Target, a cytoplasmic protein: MLEPENMIKLANMKMPFGKYAGRCLIDLPEEYLLWFDKKGFPKGELGKLLQLCLALKVEGLEEVIRPLKRM

Starting nanobody, numbered sequentially along its chain: EVQLVESGGGLVQPGGSLTLSCAASGFTFSSAILAWYRQAPGKKRELVAAIYASGYTAYMDSVKGRFTISRDNAKNSVYLQMNSLRAEDTAVYYCARVLITVILTISWGQGTLVTVSS

Predicted complex (target, then binder):
């Protein structure tokens, strides 16, 4: 199932808490996302988006997301 | 059953040019994200270029200005024009369909070898 909405969310949604609160999800460091992978991702939509973000970074695809940032 | 069939690889001199082609089937091509990856011996597979359904493109830094990704929706084909080739561009090049839903799913072609020999 295609969900272009998730790509837009990764580019524009802000991390709601933690060390990098306020940063777009796609801009979170891979190391931070790996920490969630080890300790457990948040439940719900945020956790799914963080998992997707990590997968994109591992495959080198974050540059596909960055152009979707809104001004 | 996604199918991606690459062609156009070969041996080329440094500074030369080569065009890779990929014929795709098994998905709605016009709405898909297509990409080229490459894998050199002993290295991880890396993204080279991607193209959105809209035609927007992204490139890895080392190929910007030298490589151009394009698509032809009428022919269900994606291309990589490679100019000013260097020895470090030697790799197996893979056509890929990138599907981003709740998860990331990448479908791969068989690969085509590009050798840049001095």
């Amino acid at each position: 199932m295609l969900e272009p909405e998730n790509m837009i969310k990764l580019a524009n949604m802000k991390m709601p808490f933690g060390k990098y609160a306020g940063r777009c999800l796609i801009d979170l460091p891979e190391e931070y996302l790996l920490w969630f992978d080890k300790k457990g991702f948040p439940k719900g939509e945020l956790g799914k988006l963080l998992q997707l973000c990590l997968a994109l970074k591992v495959e080198g695809l974050e540059e596909v997301i960055r152009p979707l940032k809104r001004m | 059953e996604v199918q991606l069939v690459e062609s156009g690889g070969g041996l080329v001199q440094p500074g030369g040019s080569l065009t890779l082609s990929c014929a795709a089937s098994g998905f709605t091509f016009s709405s898909a994200i297509l990409a080229w990856y490459r894998q050199a011996p002993g290295k991880k597979r890396e993204l080279v270029a991607a193209i959105y359904a809209s035609g927007y493109t992204a490139y890895m830094d080392s190929v910007k200005g030298r490589f151009t990704i394009s698509r032809d929706n009428a022919k269900n084909s994606v291309y990589l024009q490679m100019n000013s080739l260097r020895a470090e561009d030697t790799a197996v090049y893979y056509c890929a369909r990138v599907l981003i839903t709740v998860i990331l799913t990448i479908s791969w072609g068989q690969g085509t070898l590009v050798t840049v020999s001095s």

All structures and binding outcomes here were predicted by computation, and none was measured.

## Step 1: positions 52, 56 and 101

The binder received three replacements: Y to W at position 52 and Y to F at position 56 in CDR2, and T to F at position 101 in CDR3. Y52 had touched target V64 and hydrogen-bonded to its backbone, Y56 had rested on target P67, and T101 had touched target L2 while its backbone hydrogen-bonded to target N6. The variant greatly underperformed the starting design in silico. It had no reliable pose, and no single replacement could be blamed.

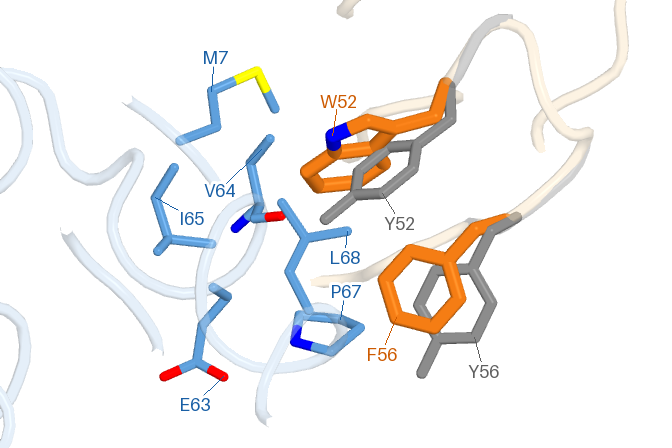
Y to W at position 52 and Y to F at position 56, overlaid on the earlier pose near target V64 and P67, with old side chains gray, new ones orange and target residues blue. Throughout, dashed lines are the polar contacts of just the one model drawn; the discussion ignores those that don't recur across predictions.

## Step 2: positions 56, 104 and 106

This step combined Y to V at position 56, L to Y at position 104 and I to N at position 106. Y56 had contacted target P67; in CDR3, L104 had nestled against target A55, L56, E59 and L61, and I106 against E59. The set was predicted to destabilize the complex severely. No dependable pose emerged to separate the effects.

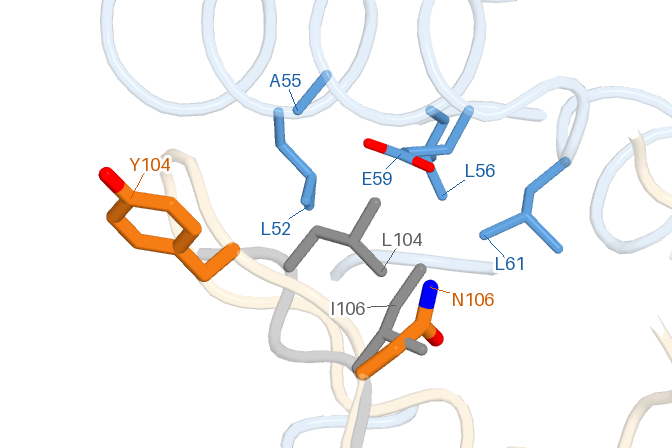
L to Y at position 104 and I to N at position 106, overlaid on the earlier pose near target L56, E59 and L61.

## Step 3: position 101

T to G at position 101 removed the side chain beside target L2. The variant performed about like the starting design in silico and was not kept. G101 lost that contact but retained the hydrogen bond to target N6, suggesting that the backbone mattered more here.

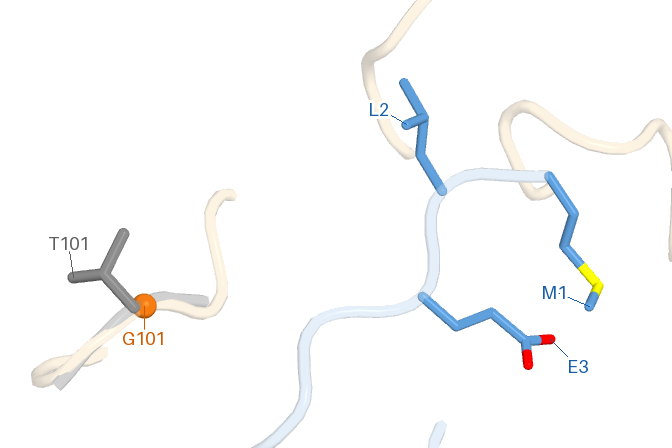
T to G at position 101, beside target M1, L2 and E3.

## Step 4: position 33

In CDR1, I to L at position 33 altered a residue lying against target M7. It outperformed the starting design in silico and became the current lead. L33 only grazed target V64, so the contacts did not explain the gain.

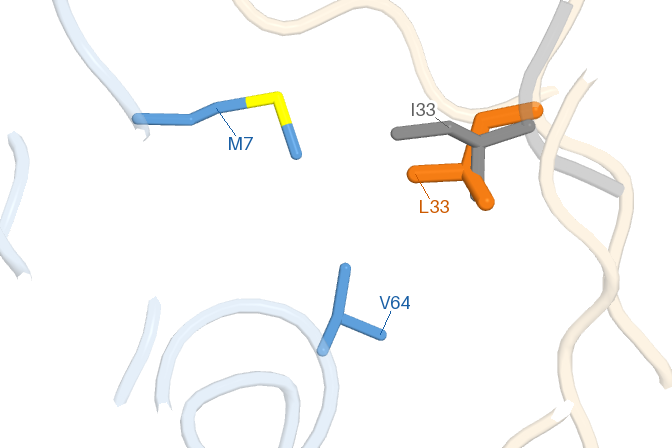
I to L at position 33, with target M7 and V64.

## Step 5: positions 33, 101 and 102

L to D at position 33 came with T to G at position 101 and V to T at position 102. L33 had grazed target V64, T101 had made its backbone bond to target N6, and V102 had brushed target N6, K48 and L52. In silico, the variant fell far short of the current lead. Its placement was uncertain. Glycine had been tolerated earlier, so suspicion fell on the polar replacements, perhaps especially a charge near hydrophobic V64.

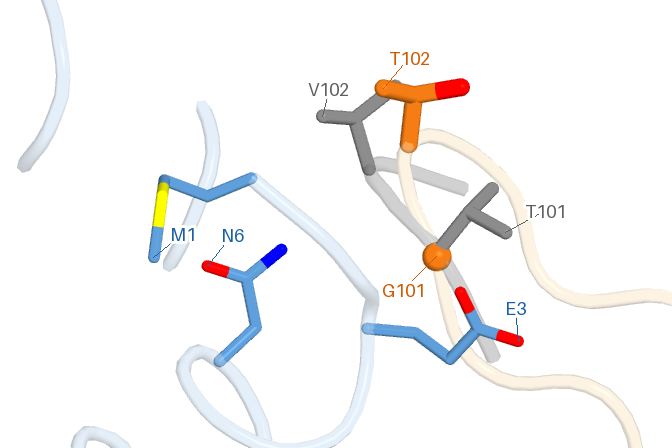
T to G at position 101 and V to T at position 102, near target M1, E3 and N6.

## Step 6: position 104

L to Y at position 104 was tried alone, at the leucine seated among target A55, L56, E59 and L61. Strong destabilization of the complex was predicted. No convincing pose remained, possibly because tyrosine was too large or too polar for this mostly hydrophobic patch.

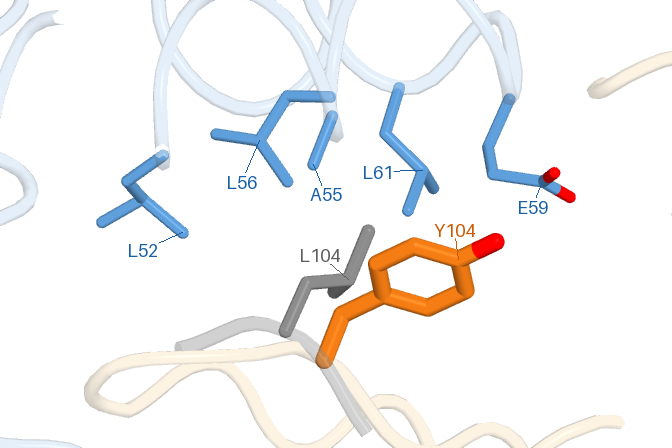
L to Y at position 104, among target A55, L56, E59 and L61.

## Step 7: position 104

L to F at position 104 changed the same leucine, with the same target neighbors. The variant underperformed the current lead in silico by a wide margin. It could not be placed reliably either. Since phenylalanine lacks tyrosine's hydroxyl, the bulky, rigid ring was the likelier problem in both.

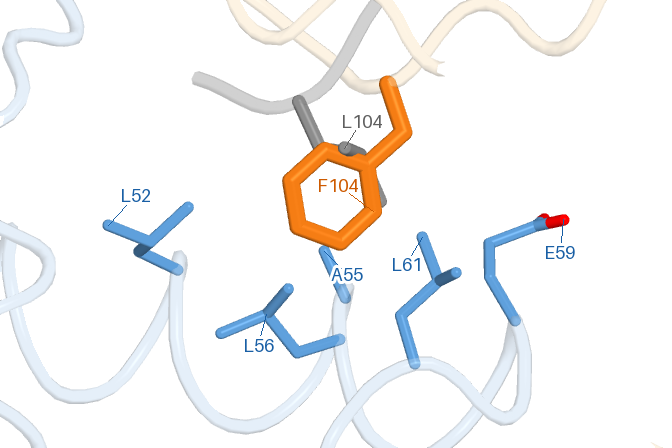
L to F at position 104, among target A55, L56, E59 and L61.

## Step 8: position 106

I to H at position 106 replaced a side chain resting on target E59. This was predicted to destabilize the complex greatly. The pose was unresolved; a polar ring may have fitted the glutamate's hydrocarbon portion less well than an aliphatic chain.

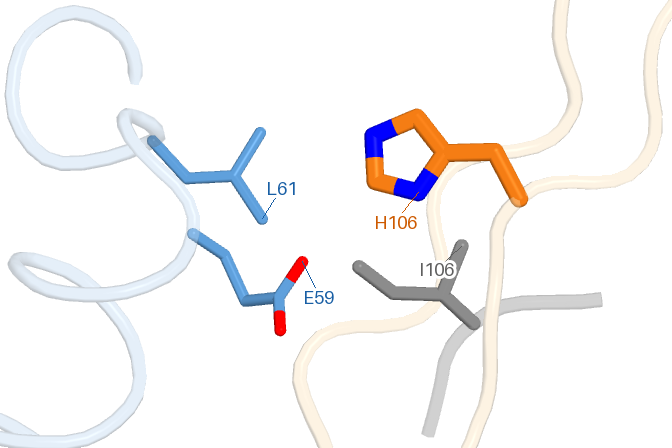
I to H at position 106, with target E59 and L61.

## Step 9: position 50

A to M at position 50 lengthened a CDR2 residue that just reached target V64. The variant heavily underperformed the current lead in silico. No trustworthy pose was found, suggesting that the alanine sat in a space too tight for methionine.

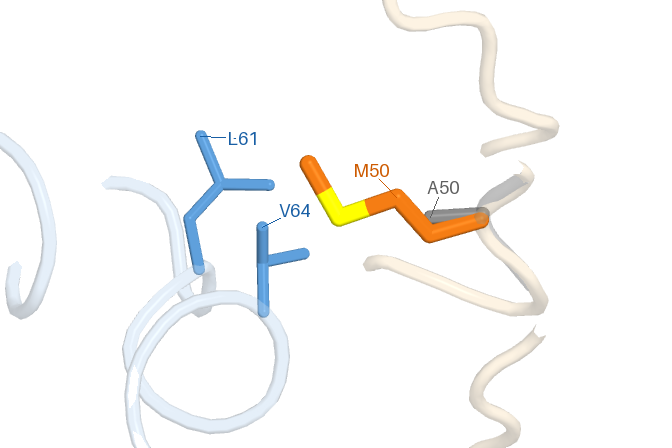
A to M at position 50, overlaid on the earlier pose near target L61 and V64.

## Step 10: positions 50, 100 and 101

The replacements were A to R at position 50, I to N at position 100 and T to N at position 101. A50 had skimmed target V64, I100 had lain against target M7, L52 and L56, and the T101 backbone had bonded to target N6. Together they were predicted to destabilize the complex sharply. No clear pose survived. Crowding at position 50 and lost hydrophobic packing at position 100 were both plausible causes.

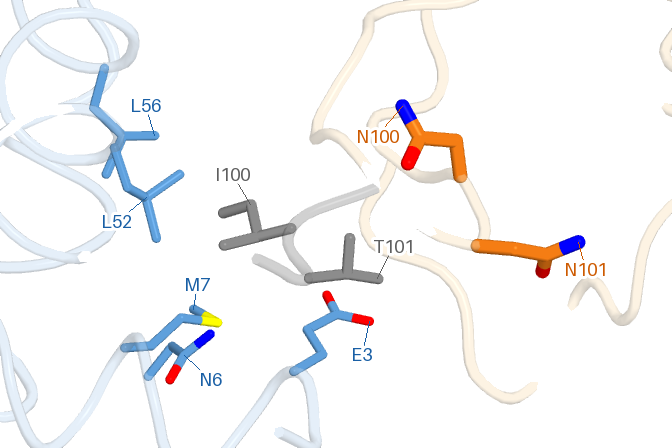
I to N at position 100 and T to N at position 101, overlaid on the earlier pose near target N6, M7, L52 and L56.

## Step 11: position 98

V to H at position 98 changed a CDR3 residue in contact with target L61. Against the current lead, it underperformed badly in silico. The binder had no dependable placement, perhaps because a larger, polar ring suited that leucine poorly.

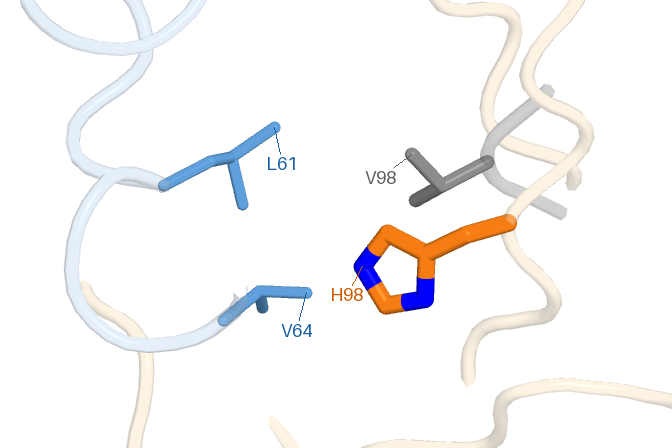
V to H at position 98, with target L61 and V64.

## Step 12: position 100

I to Y at position 100 replaced the isoleucine bridging target M7, L52 and L56. The variant underperformed the current lead in silico. Y100 touched target P4 and M7 but neither leucine. Binder T101 lost its bond to target N6, and binder Y56 moved from target P67 to L68. The ring probably could not occupy the isoleucine's niche and shifted the binder.

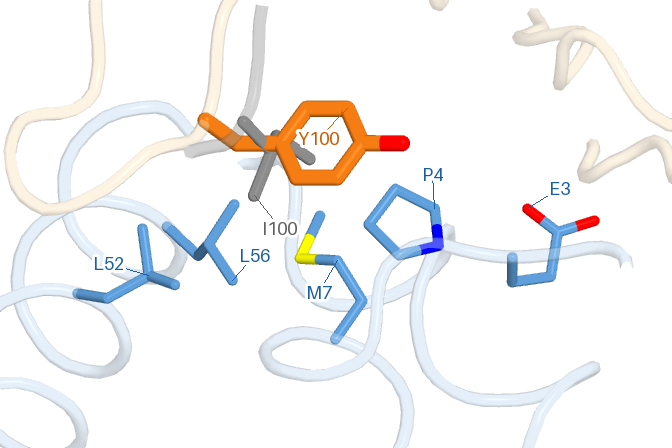
I to Y at position 100, near target P4, M7, L52 and L56.

## Step 13: position 58

A to V at position 58 enlarged a CDR2 residue in faint contact with target E63. It was predicted to stabilize the complex greatly and joined L33 in the current lead. V58 settled against E63, as did binder framework residue M60. The added methyl groups likely filled a gap beside the glutamate.

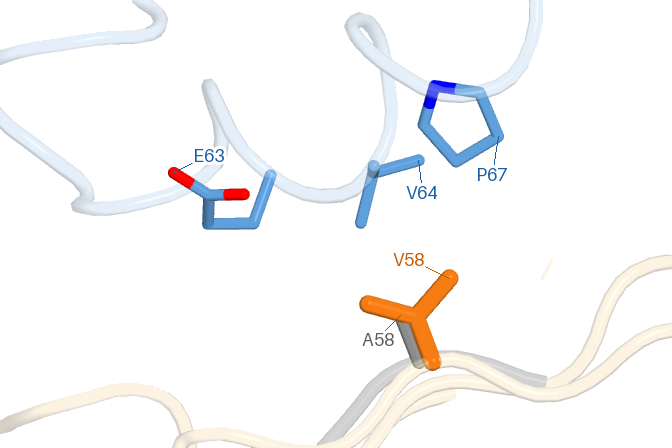
A to V at position 58, with target E63, V64 and P67.

## Step 14: positions 33, 99 and 106

This step joined L to F at position 33, L to Y at position 99 and I to K at position 106. In the current lead, L33 sat against target V64, L99 had no consistent partner, and I106 touched target E59. The combination greatly underperformed in silico. Without a reliable pose the cause stayed open, although offering a positive charge to E59 evidently did not rescue it.

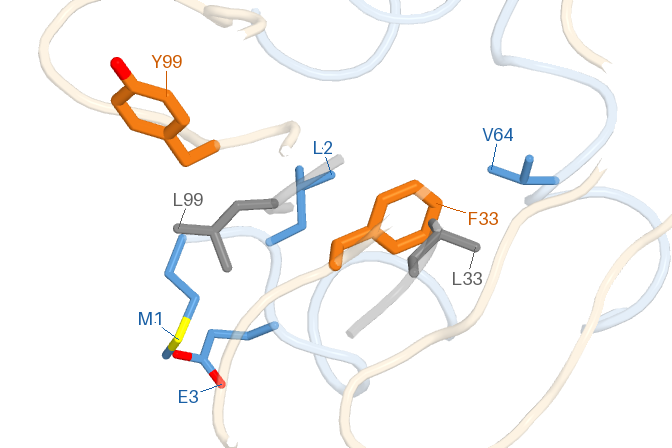
L to F at position 33 and L to Y at position 99, near target M1, L2, E3 and V64.

## Step 15: positions 56, 102 and 106

Y to G at position 56 accompanied V to I at position 102 and I to M at position 106. Y56 had rested on target P67, V102 had brushed target N6, K48 and L52, and I106 had touched target E59. The variant outperformed the current lead in silico, and all three replacements were carried forward. G56 made no lasting contact, I102 and M106 kept their predecessors' partners, and binder Y52 gained target E3. Removing the neighboring ring may have let Y52 settle, but no replacement was tested alone.

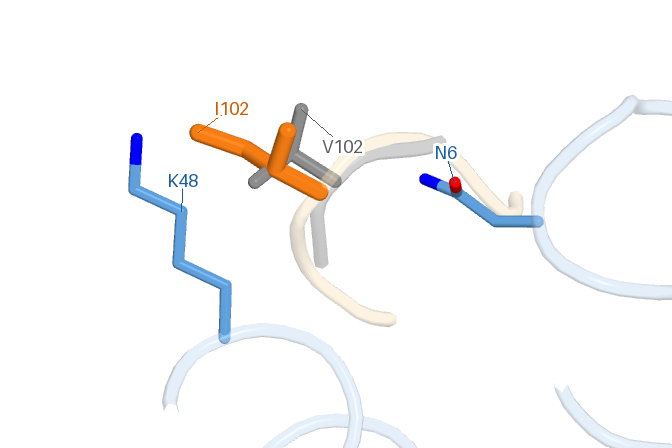
V to I at position 102, with target N6 and K48.

## Step 16: position 52

Y to H at position 52 shrank a ring that spanned target E3, M7, V64 and L68 and hydrogen-bonded to the V64 backbone. The replacement was predicted to destabilize the complex. H52 kept only the contact and bond with V64. Binder V58 also reached V64, while binder M60 lost target E63. Tyrosine's broad packing therefore seemed to matter beyond its hydrogen bond.

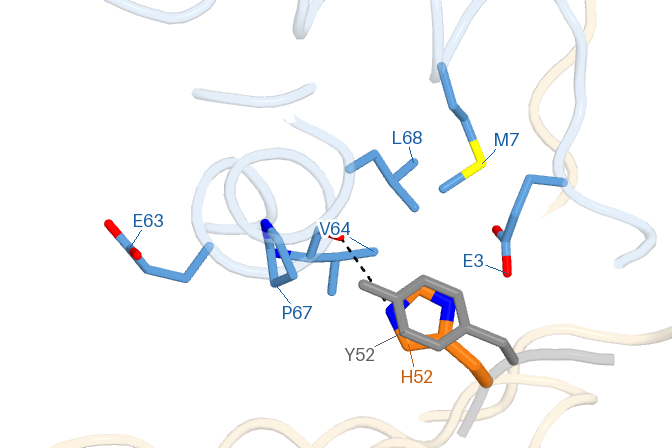
Y to H at position 52, near target E3, M7, V64 and L68.

## Step 17: position 31

S to T at position 31 added a methyl group to a CDR1 residue touching target M1. Predicted stability was essentially unchanged, and the current lead stayed. T31 had no persistent contact, suggesting that M1 contributed little.

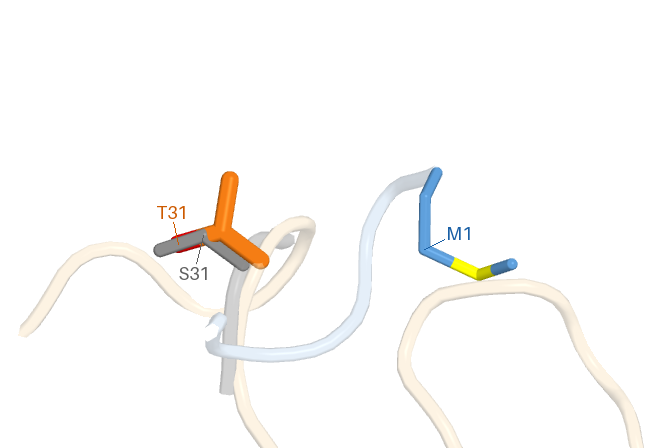
S to T at position 31, beside target M1.

## Step 18: positions 31, 52 and 104

S to F at position 31 came with Y to F at position 52 and L to M at position 104. S31 had touched target M1; Y52, target E3, M7, V64 and L68; and L104, target A55, L56, E59 and L61. The variant underperformed the current lead severely in silico. F31 left M1, and F52 lost M7, L68 and the hydrogen bond to V64. M104 kept the leucine's partners, while binder I100 lost target L56 and binder M106 gained target L61. The missing hydroxyl was a plausible cause, though it was not isolated.

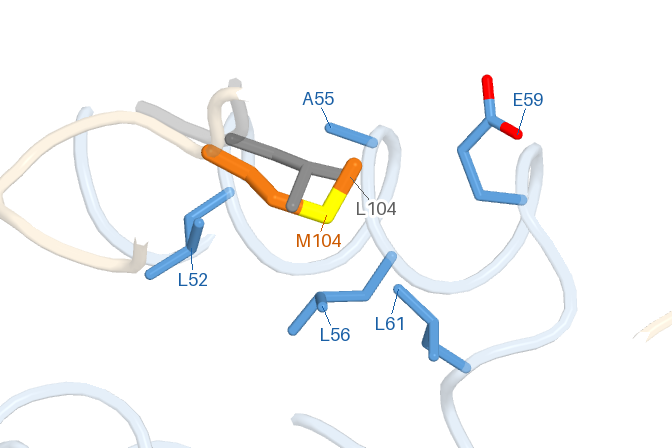
L to M at position 104, among target A55, L56, E59 and L61.

## Step 19: position 31

S to A at position 31 removed the hydroxyl from the serine beside target M1. The variant roughly matched the current lead in silico and was not adopted. A31 lost the contact, as threonine had, again implying that it was dispensable.

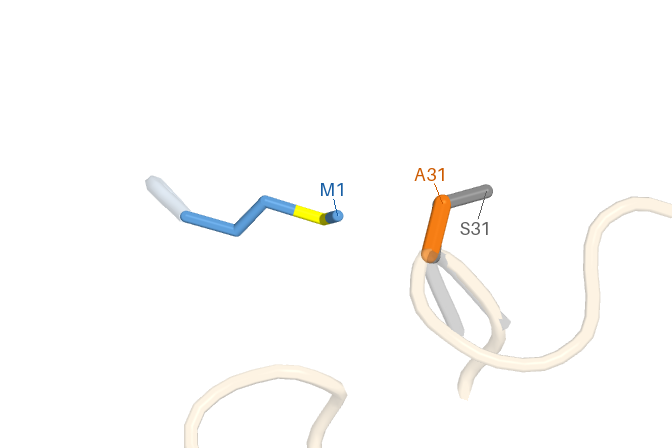
S to A at position 31, beside target M1.

## The final design and what the predictions favored

The best design came from step 15 and carried L33, G56, V58, I102 and M106. It far outperformed the starting design in silico, with a confidently predicted interface.

Final sequence: EVQLVESGGGLVQPGGSLTLSCAASGFTFSSALLAWYRQAPGKKRELVAAIYASGGTVYMDSVKGRFTISRDNAKNSVYLQMNSLRAEDTAVYYCARVLITIILTMSWGQGTLVTVSS

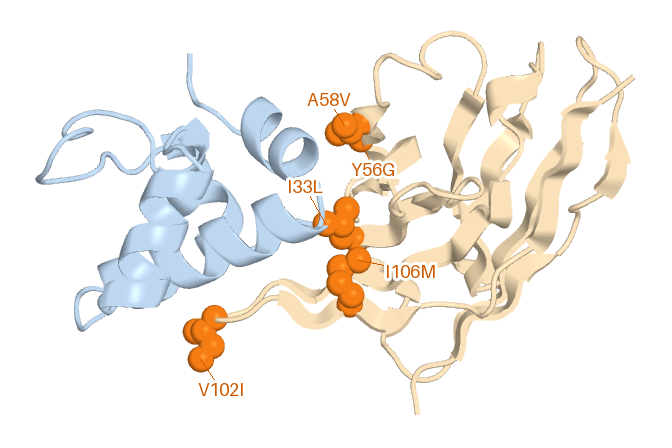
The whole final complex, with the target pale blue, the binder pale orange and side chains that differ from the start as orange spheres.

The predictions favored aliphatic CDR3 side chains against the target's largely helical surface: V98 on target L61, I100 on target M7, L52 and L56, and L104 among target A55, L56, E59 and L61. Binder position 106 accepted isoleucine or methionine beside E59. Around target V64, they favored leucine at binder position 33, a small residue at 50 and tyrosine at 52, which supplied both broad packing and a hydrogen bond. Valine at 58, against target E63, gave the largest predicted gain of any step.

Further modelled hydrogen bonds linked binder Y37 to the target E59 backbone, binder S54 to target E3, and the binder T101 backbone to target N6, although Y37 and S54 were never varied. Binder positions 31 and 101 tolerated small replacements, and the final design did without a ring at 56. The predictions argued against aromatic rings at 100 and 104, histidine at 52, 98 and 106, and a long side chain at 50.